The target is a thermonuclease family protein from Roseobacteraceae, possibly a single domain of it.

Target sequence: MIAVDGDTIDHGDDRYRLVGFDAPETFRAQCDAEKALGLRAKDRLREIIQTNGQVELEINPEMDRYGRLLATARVSGKEVGSILISEGLARPYAGGKRGSWCG

Starting binder sequence: GPERPLSPRDARLALRAARRELRRQGHADATITKAVLVAPGIADVRWRSRRGIRHIFVQRLEALQ

A model of the two together, with the target as the first chain:
Amino acid sequence: MIAVDGDTIDHGDDRYRLVGFDAPETFRAQCDAEKALGLRAKDRLREIIQTNGQVELEINPEMDRYGRLLATARVSGKEVGSILISEGLARPYAGGKRGSWCG
Amino acid sequence: GPERPLSPRDARLALRAARRELRRQGHADATITKAVLVAPGIADVRWRSRRGIRHIFVQRLEALQ
Repeated sequence: MIAVDGDTIDHGDDRYRLVGFDAPETFRAQCDAEKALGLRAKDRLREIIQTNGQVELEINPEMDRYGRLLATARVSGKEVGSILISEGLARPYAGGKRGSWCG
Repeated sequence: GPERPLSPRDARLALRAARRELRRQGHADATITKAVLVAPGIADVRWRSRRGIRHIFVQRLEALQ
């Protein structure tokens, strides 16, 4: 299970968009600040995955327009999105207009 | 990717780990519906919740005791 960025993981042949939060982009970042924070969010997601012996996915039966499966990820019963939001590495997101990460 | 059977050792250890997590979450009576190997050292343990099938990926099977 591999962190692609702070809100996206690869596992097996599938890519998962973790729902409920928005993390700053890395590859598609619009400024240096967004890229730096996005790399921190990606590294933190990787750490959460690697330091927990178990990762739970609740997989929705939907794909987005990019072919990603939508899922909620949990470790020790806590949503990963909540962890990243509490650490300032992500924002709540429910499908509306995304806020800029570039001041 | 292709699902493969878990060895008897890995099945025992993965199910035990998944049951411990389910107890911690308050789901001690959950029904485990499947357990399969999905990548080197990673088991997919599937269980039925009220919202559907959920997946617990138990990692580093080779390190469990």

All structures and outcomes described here are model predictions, not experimental findings.

What happens when the starting binder, our first baseline, receives Arg54His and His55Asn?

Prediction: Computed binding goes down. Both positions lie on the binder's third strand, where Arg54 forms a salt bridge with target Glu56, while His55 pairs backbones with target Leu57 and packs against target Ile59. Losing charge and packing may explain the drop, but the mutant has no reliable pose to check.

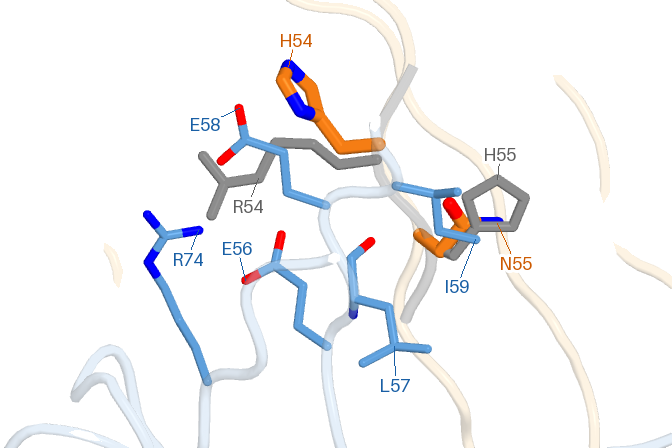
Arg54His and His55Asn overlaid near target Glu56, Leu57, Glu58 and Ile59, with old side chains gray, new ones orange and target residues blue. These views use one predicted model apiece and draw its polar contacts as dashes; the text follows the consensus of the predictions, so the two can differ.

How does the baseline respond to Gln25Met and Arg60Leu?

Prediction: The predicted effect is negative. Gln25, on the binder's first helix, hydrogen-bonds to target Glu56, and Arg60, on the third strand, to the backbone of target Gln50. Neither hydrophobic replacement can donate such a side-chain bond, which may be why the model cannot place this mutant confidently.

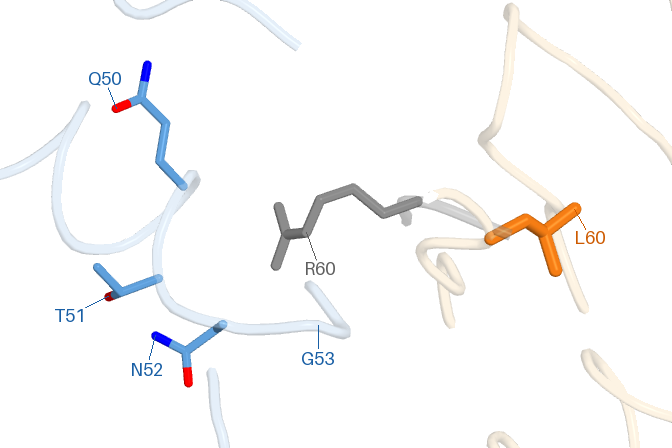
Arg60Leu overlaid near target Gln50, Thr51, Asn52 and Gly53.

What about Arg24Gln with Phe57Thr?

Prediction: This mutant is a poorer predicted binder. From the binder's helix, Arg24 rests on target Ser76 and bonds to its backbone, while the binder's Phe57 packs against target Met1, His11 and Leu57. Threonine would cover much less of that patch, though no dependable pose emerges and either change could be responsible.

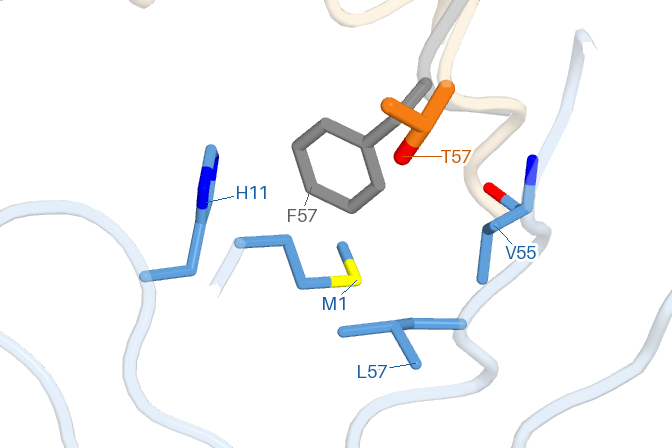
Phe57Thr overlaid near target Met1, His11, Val55 and Leu57.

Where do Ile56Met and Gln59Tyr take the design?

Prediction: Computed binding goes up sharply, and this mutant becomes the baseline. On the third strand, Ile56 packed against target Gln54 and Glu56; Met56 instead lies against target His11 and Leu57 and pairs backbones with the latter. The binder's Gln59 bonded to the backbones of target Ile49, Asn52 and Gly53, whereas Tyr59 packs against target Gln54 and hydrogen-bonds to it.

The pose shifts, apparently sliding the strand by one residue. The binder's Arg54 now pairs with target Ile59, and its helix gives up bonds to target Gln54 and Ser76. Flexible methionine and broad, polar-tipped tyrosine plausibly suit the new alignment, but their contributions cannot be separated.

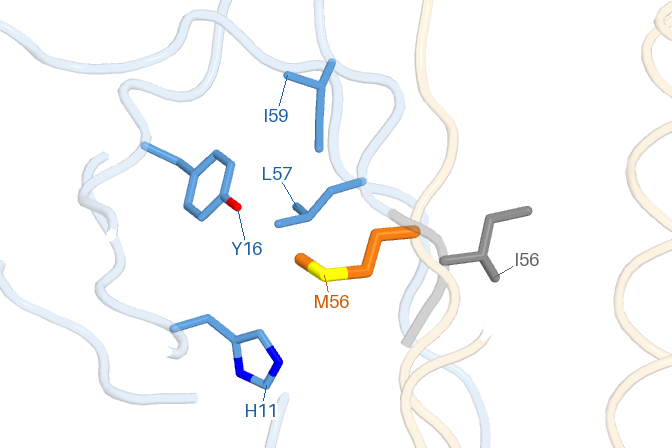
Ile56Met near target His11, Tyr16, Leu57 and Ile59, with the old binder laid onto the new pose.

What follows from Gln25Arg and Ile53Thr?

Prediction: The result is a better predicted binder, and both changes are carried forward. With arginine at binder position 25, the hydrogen bond to target Glu56 becomes a salt bridge, although target Arg74 brings a like charge nearby. On the third strand, Ile53 packed against target Glu58, which Thr53 only grazes. The binder's Gly1 also picks up a backbone bond to target Asp13. Charge pairing is a reasonable explanation, though it is not tested alone.

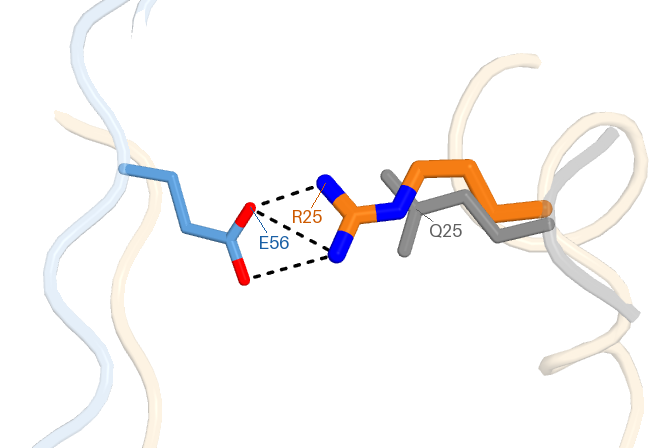
Gln25Arg beside target Glu56, with the old binder laid onto the new pose.

How do Asp44Phe and Arg60Lys fare?

Prediction: The predicted effect is strongly negative, with no trustworthy pose. Asp44, on the binder's second strand, touches and hydrogen-bonds to target His11, and a phenyl ring cannot keep that bond. The binder's Arg60 now bonds to the backbones of target Gln50 and Gly53. Lysine keeps its charge but may lack the reach and bonding geometry.

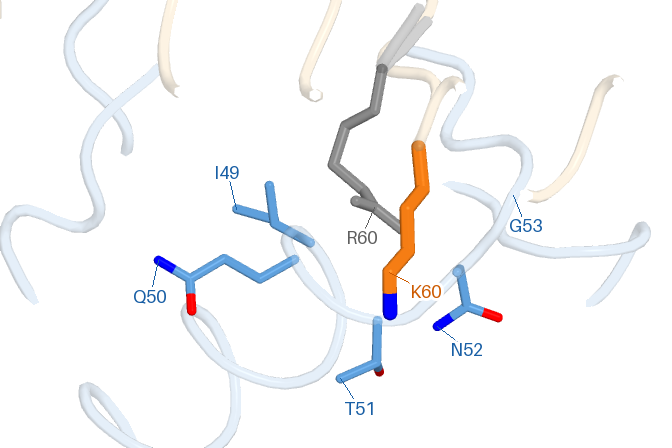
Arg60Lys near target Ile49, Gln50, Asn52 and Gly53.

Suppose the changes are Glu21Gln and Phe57Pro?

Prediction: Computed binding goes down steeply. Glu21, on the binder's helix, hardly reaches target Gln54, while the binder's Phe57 now packs against target Gln54 and Glu56. Proline removes the aromatic ring and tends to disrupt strands, making it the likelier cause, but the mutant's placement is too uncertain to confirm this.

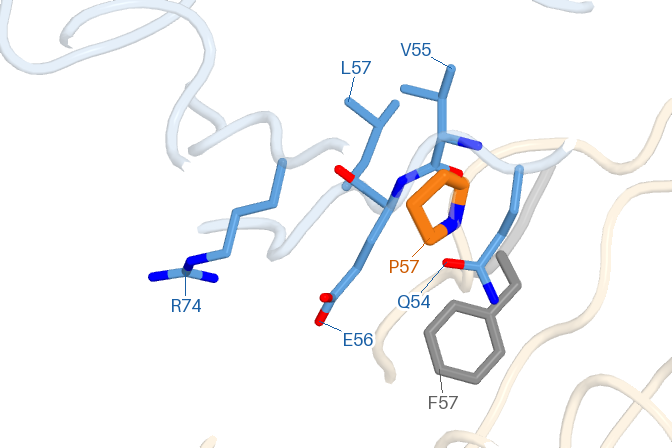
Phe57Pro overlaid near target Gln54, Val55, Glu56 and Leu57.

What do His55Val and Arg60Asn do?

Prediction: They give a poorer predicted binder. The binder's His55 hydrogen-bonds to target Glu56 and packs against target Glu58; valine touches both but makes no bond. Asn60 keeps the backbone pairing with target Gly53 but loses arginine's bond to target Gln50. The binder's Met56 gains packing on target His11 and Ile59, apparently too little to offset the polar losses.

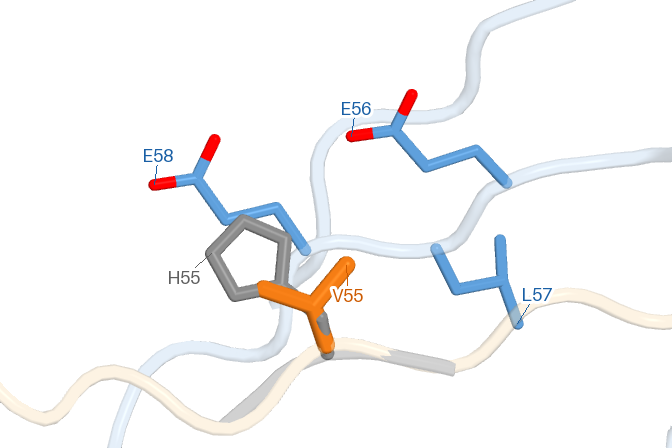
His55Val beside target Glu56, Leu57 and Glu58.

What is the effect of Arg25Glu with Asp44Met?

Prediction: It is strongly negative for predicted binding. The salt bridge from binder position 25 to target Glu56 gives way to two neighbouring negative charges. The binder's Met44 still packs against target His11 but lacks aspartate's hydrogen bond, and its Gly1 lets go of target Asp13. Repulsion and lost bonds probably both contribute.

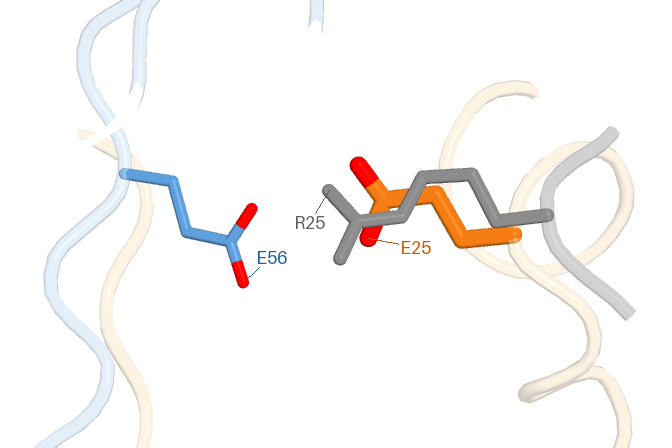
Arg25Glu beside target Glu56.

And if the binder takes Val58Ile and Arg60Leu?

Prediction: Computed binding goes down a long way, and no convincing pose remains. The binder's Val58 packs against target Met1 and His11 while pairing backbones with target Val55. Isoleucine might crowd that spot, but leucine also removes the side chain that bonds to target Gln50, so the blame is unresolved.

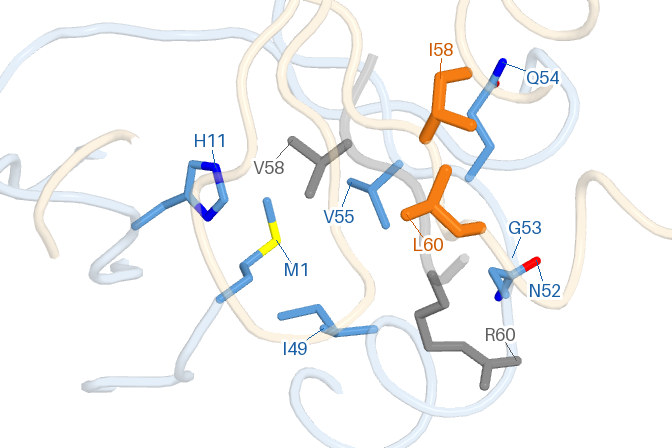
Val58Ile and Arg60Leu overlaid near target Met1, His11, Gly53 and Val55.

How does a mutant with His55Lys and Phe57Gln compare?

Prediction: It is a much poorer predicted binder, which the model cannot seat reliably. The binder's His55 and Phe57 lie on one face of the third strand, covering target Gln54, Glu56 and Glu58. Lysine might seem suited to these glutamates, but trading both rings for flexible chains may cost too much packing.

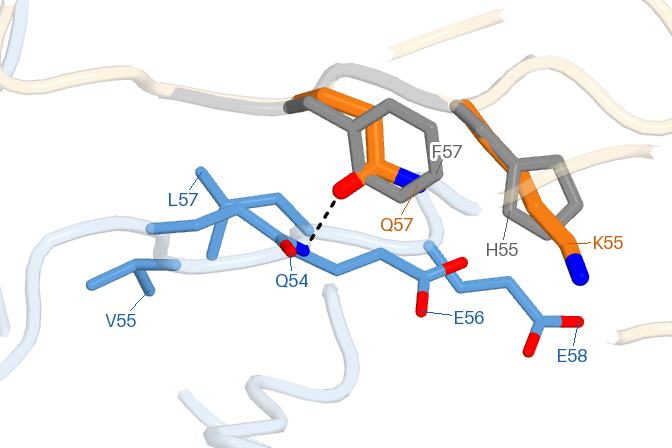
His55Lys and Phe57Gln near target Gln54, Glu56 and Glu58.

What comes of Glu21Phe and Arg60Ile?

Prediction: The predicted effect is large and negative. The binder's Glu21 has only a glancing contact with target Gln54 to lose, though phenylalanine adds bulk there. Isoleucine cannot reproduce arginine's bond to the backbone of target Gln50. With the pose uncertain, that loss is only a plausible cause.

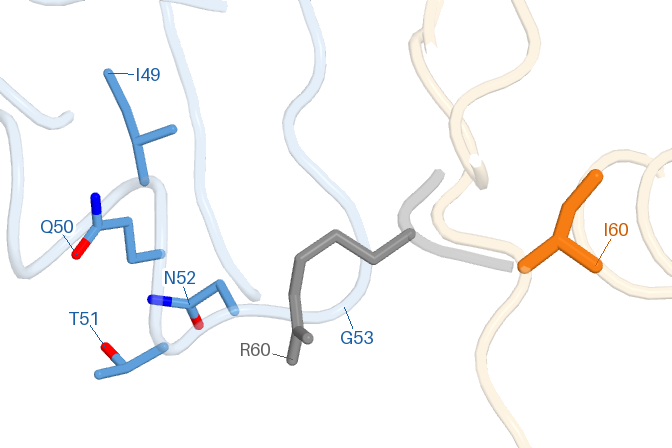
Arg60Ile overlaid near target Ile49, Gln50, Asn52 and Gly53.

What happens with Phe57Trp and Arg60Val?

Prediction: Computed binding goes down heavily, again without a settled pose. Tryptophan keeps a ring where the binder's Phe57 meets target Gln54 and Glu56, but may be too large. Since valine also gives up the bond to target Gln50, this mutant cannot tell us whether tryptophan alone is tolerated.

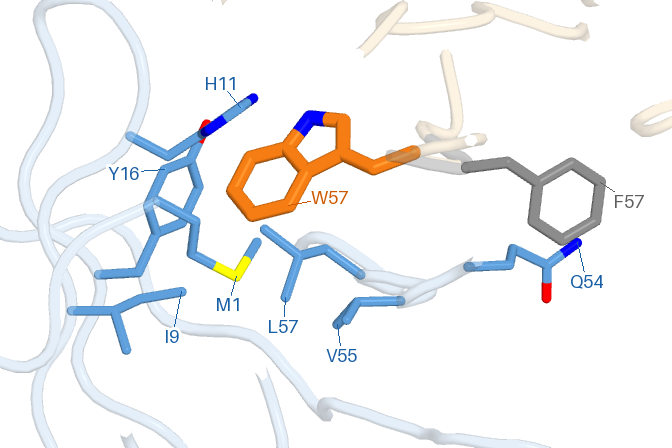
Phe57Trp overlaid near target Met1, His11, Gln54 and Leu57.

Where do Gly1Gln and Met56Ile leave the design?

Prediction: They leave a far poorer predicted binder with no clear placement. Gly1, in the binder's terminal loop, bonds to target Asp13 through its backbone, and the binder's Met56 pairs with and packs against target Leu57. Restoring the branched isoleucine may undermine the shifted strand alignment.

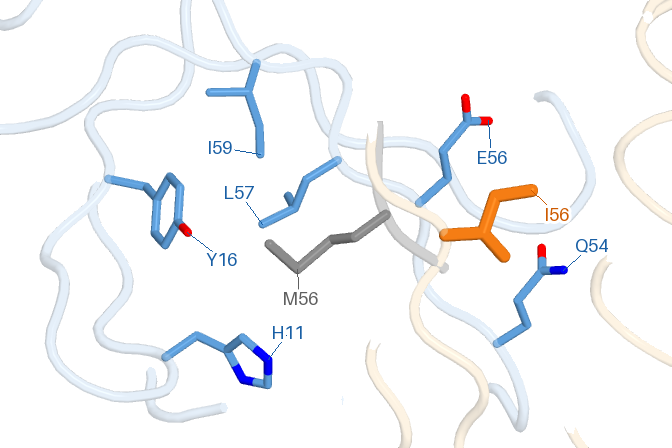
Met56Ile overlaid near target His11, Tyr16, Leu57 and Ile59.

What if Met56Ile is combined with Gly1Asn?

Prediction: The predicted effect is again strongly negative, and the pose unresolved. The same contacts with target Asp13 and Leu57 are at stake. The shared isoleucine suggests that methionine matters at binder position 56, although both mutants also lose the terminal glycine.

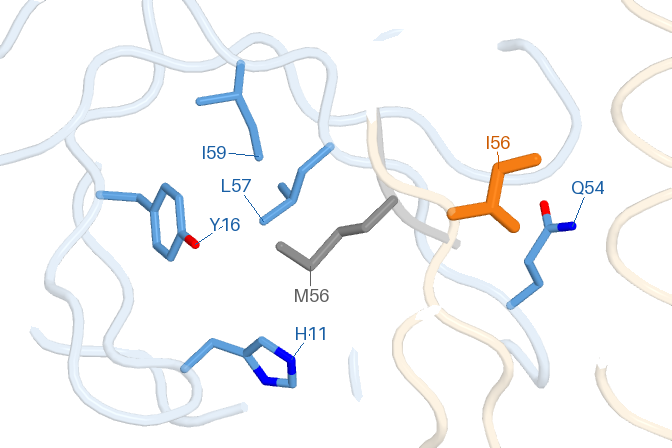
Met56Ile overlaid near target His11, Gln54, Leu57 and Ile59.

How does the baseline take His27Gln and Ser49Thr?

Prediction: Computed binding goes up, and both changes are kept. Binder position 27 is in a loop and position 49 on the second strand, and neither touches the target steadily before or after. The binder's Arg25 is no longer close to target Arg74, and threonine generally favors strands, but the contacts do not really explain the gain.

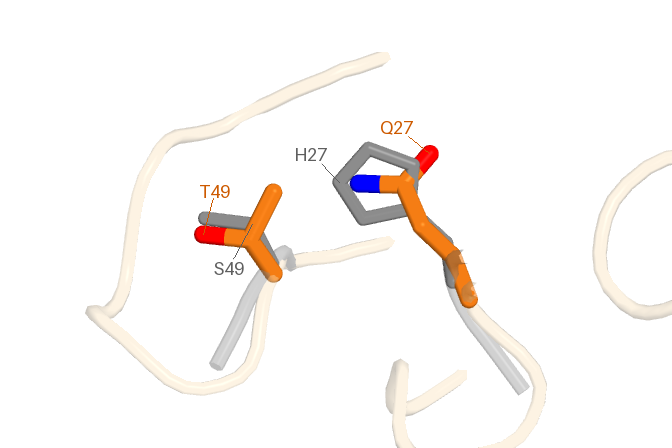
His27Gln and Ser49Thr, with no target residue close enough to be drawn.

What do Arg54Tyr and Arg60Tyr bring?

Prediction: This mutant is a much poorer predicted binder and lacks a credible pose. The binder's Arg54 pairs with and packs against target Ile59, while its Arg60 bonds to target Gln50 and Gly53. Tyrosines could keep the backbone pairing in principle, so the loss of long, positively charged side chains may be the problem.

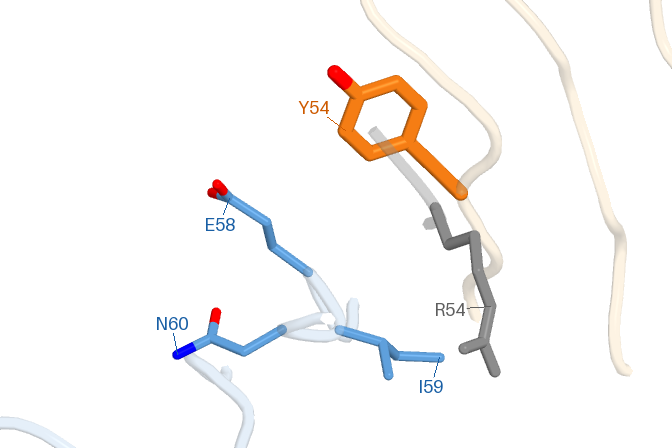
Arg54Tyr overlaid near target Glu58, Ile59 and Asn60.

The best design overall carries Gln25Arg, His27Gln, Ser49Thr, Ile53Thr, Ile56Met and Gln59Tyr. It is a far better predicted binder than the start, with a confidently modelled interface.

Final binder sequence: GPERPLSPRDARLALRAARRELRRRGQADATITKAVLVAPGIADVRWRTRRGTRHMFVYRLEALQ

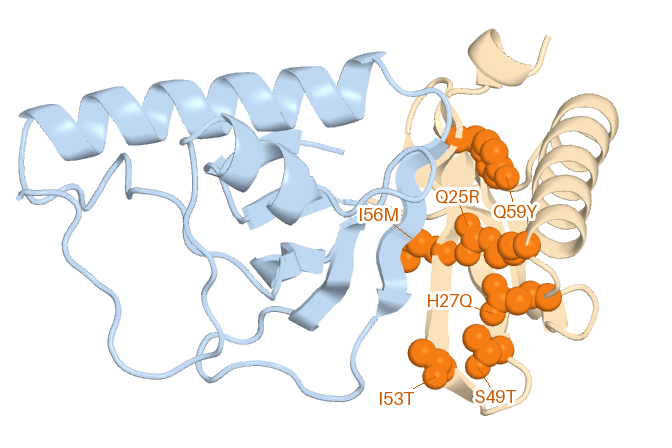
The final complex, with the target pale blue, the binder pale orange and side chains that differ from the start as orange spheres.

For this target, the predictions favor strand pairing: binder Arg54, Met56, Val58 and Arg60 join backbones with target Ile59, Leu57, Val55 and Gly53, respectively. Binder Met56 and Val58 supply hydrophobic packing on target Leu57, Met1 and His11. On the strand's other face, the favored side chains are rings, with binder His55, Phe57 and Tyr59 covering target Gln54, Glu56 and Glu58.

Around this core, the predictions favor a positive charge at binder position 25 for target Glu56, a small hydrogen-bonding residue at binder position 44 for target His11, and arginine at binder position 60 for the backbone of target Gln50. They disfavor a negative charge facing target Glu56, proline in the pairing strand, a return to isoleucine at binder position 56, and hydrophobic replacements for the bonding side chains. Because every mutant carries two changes, each preference for a single position remains an inference.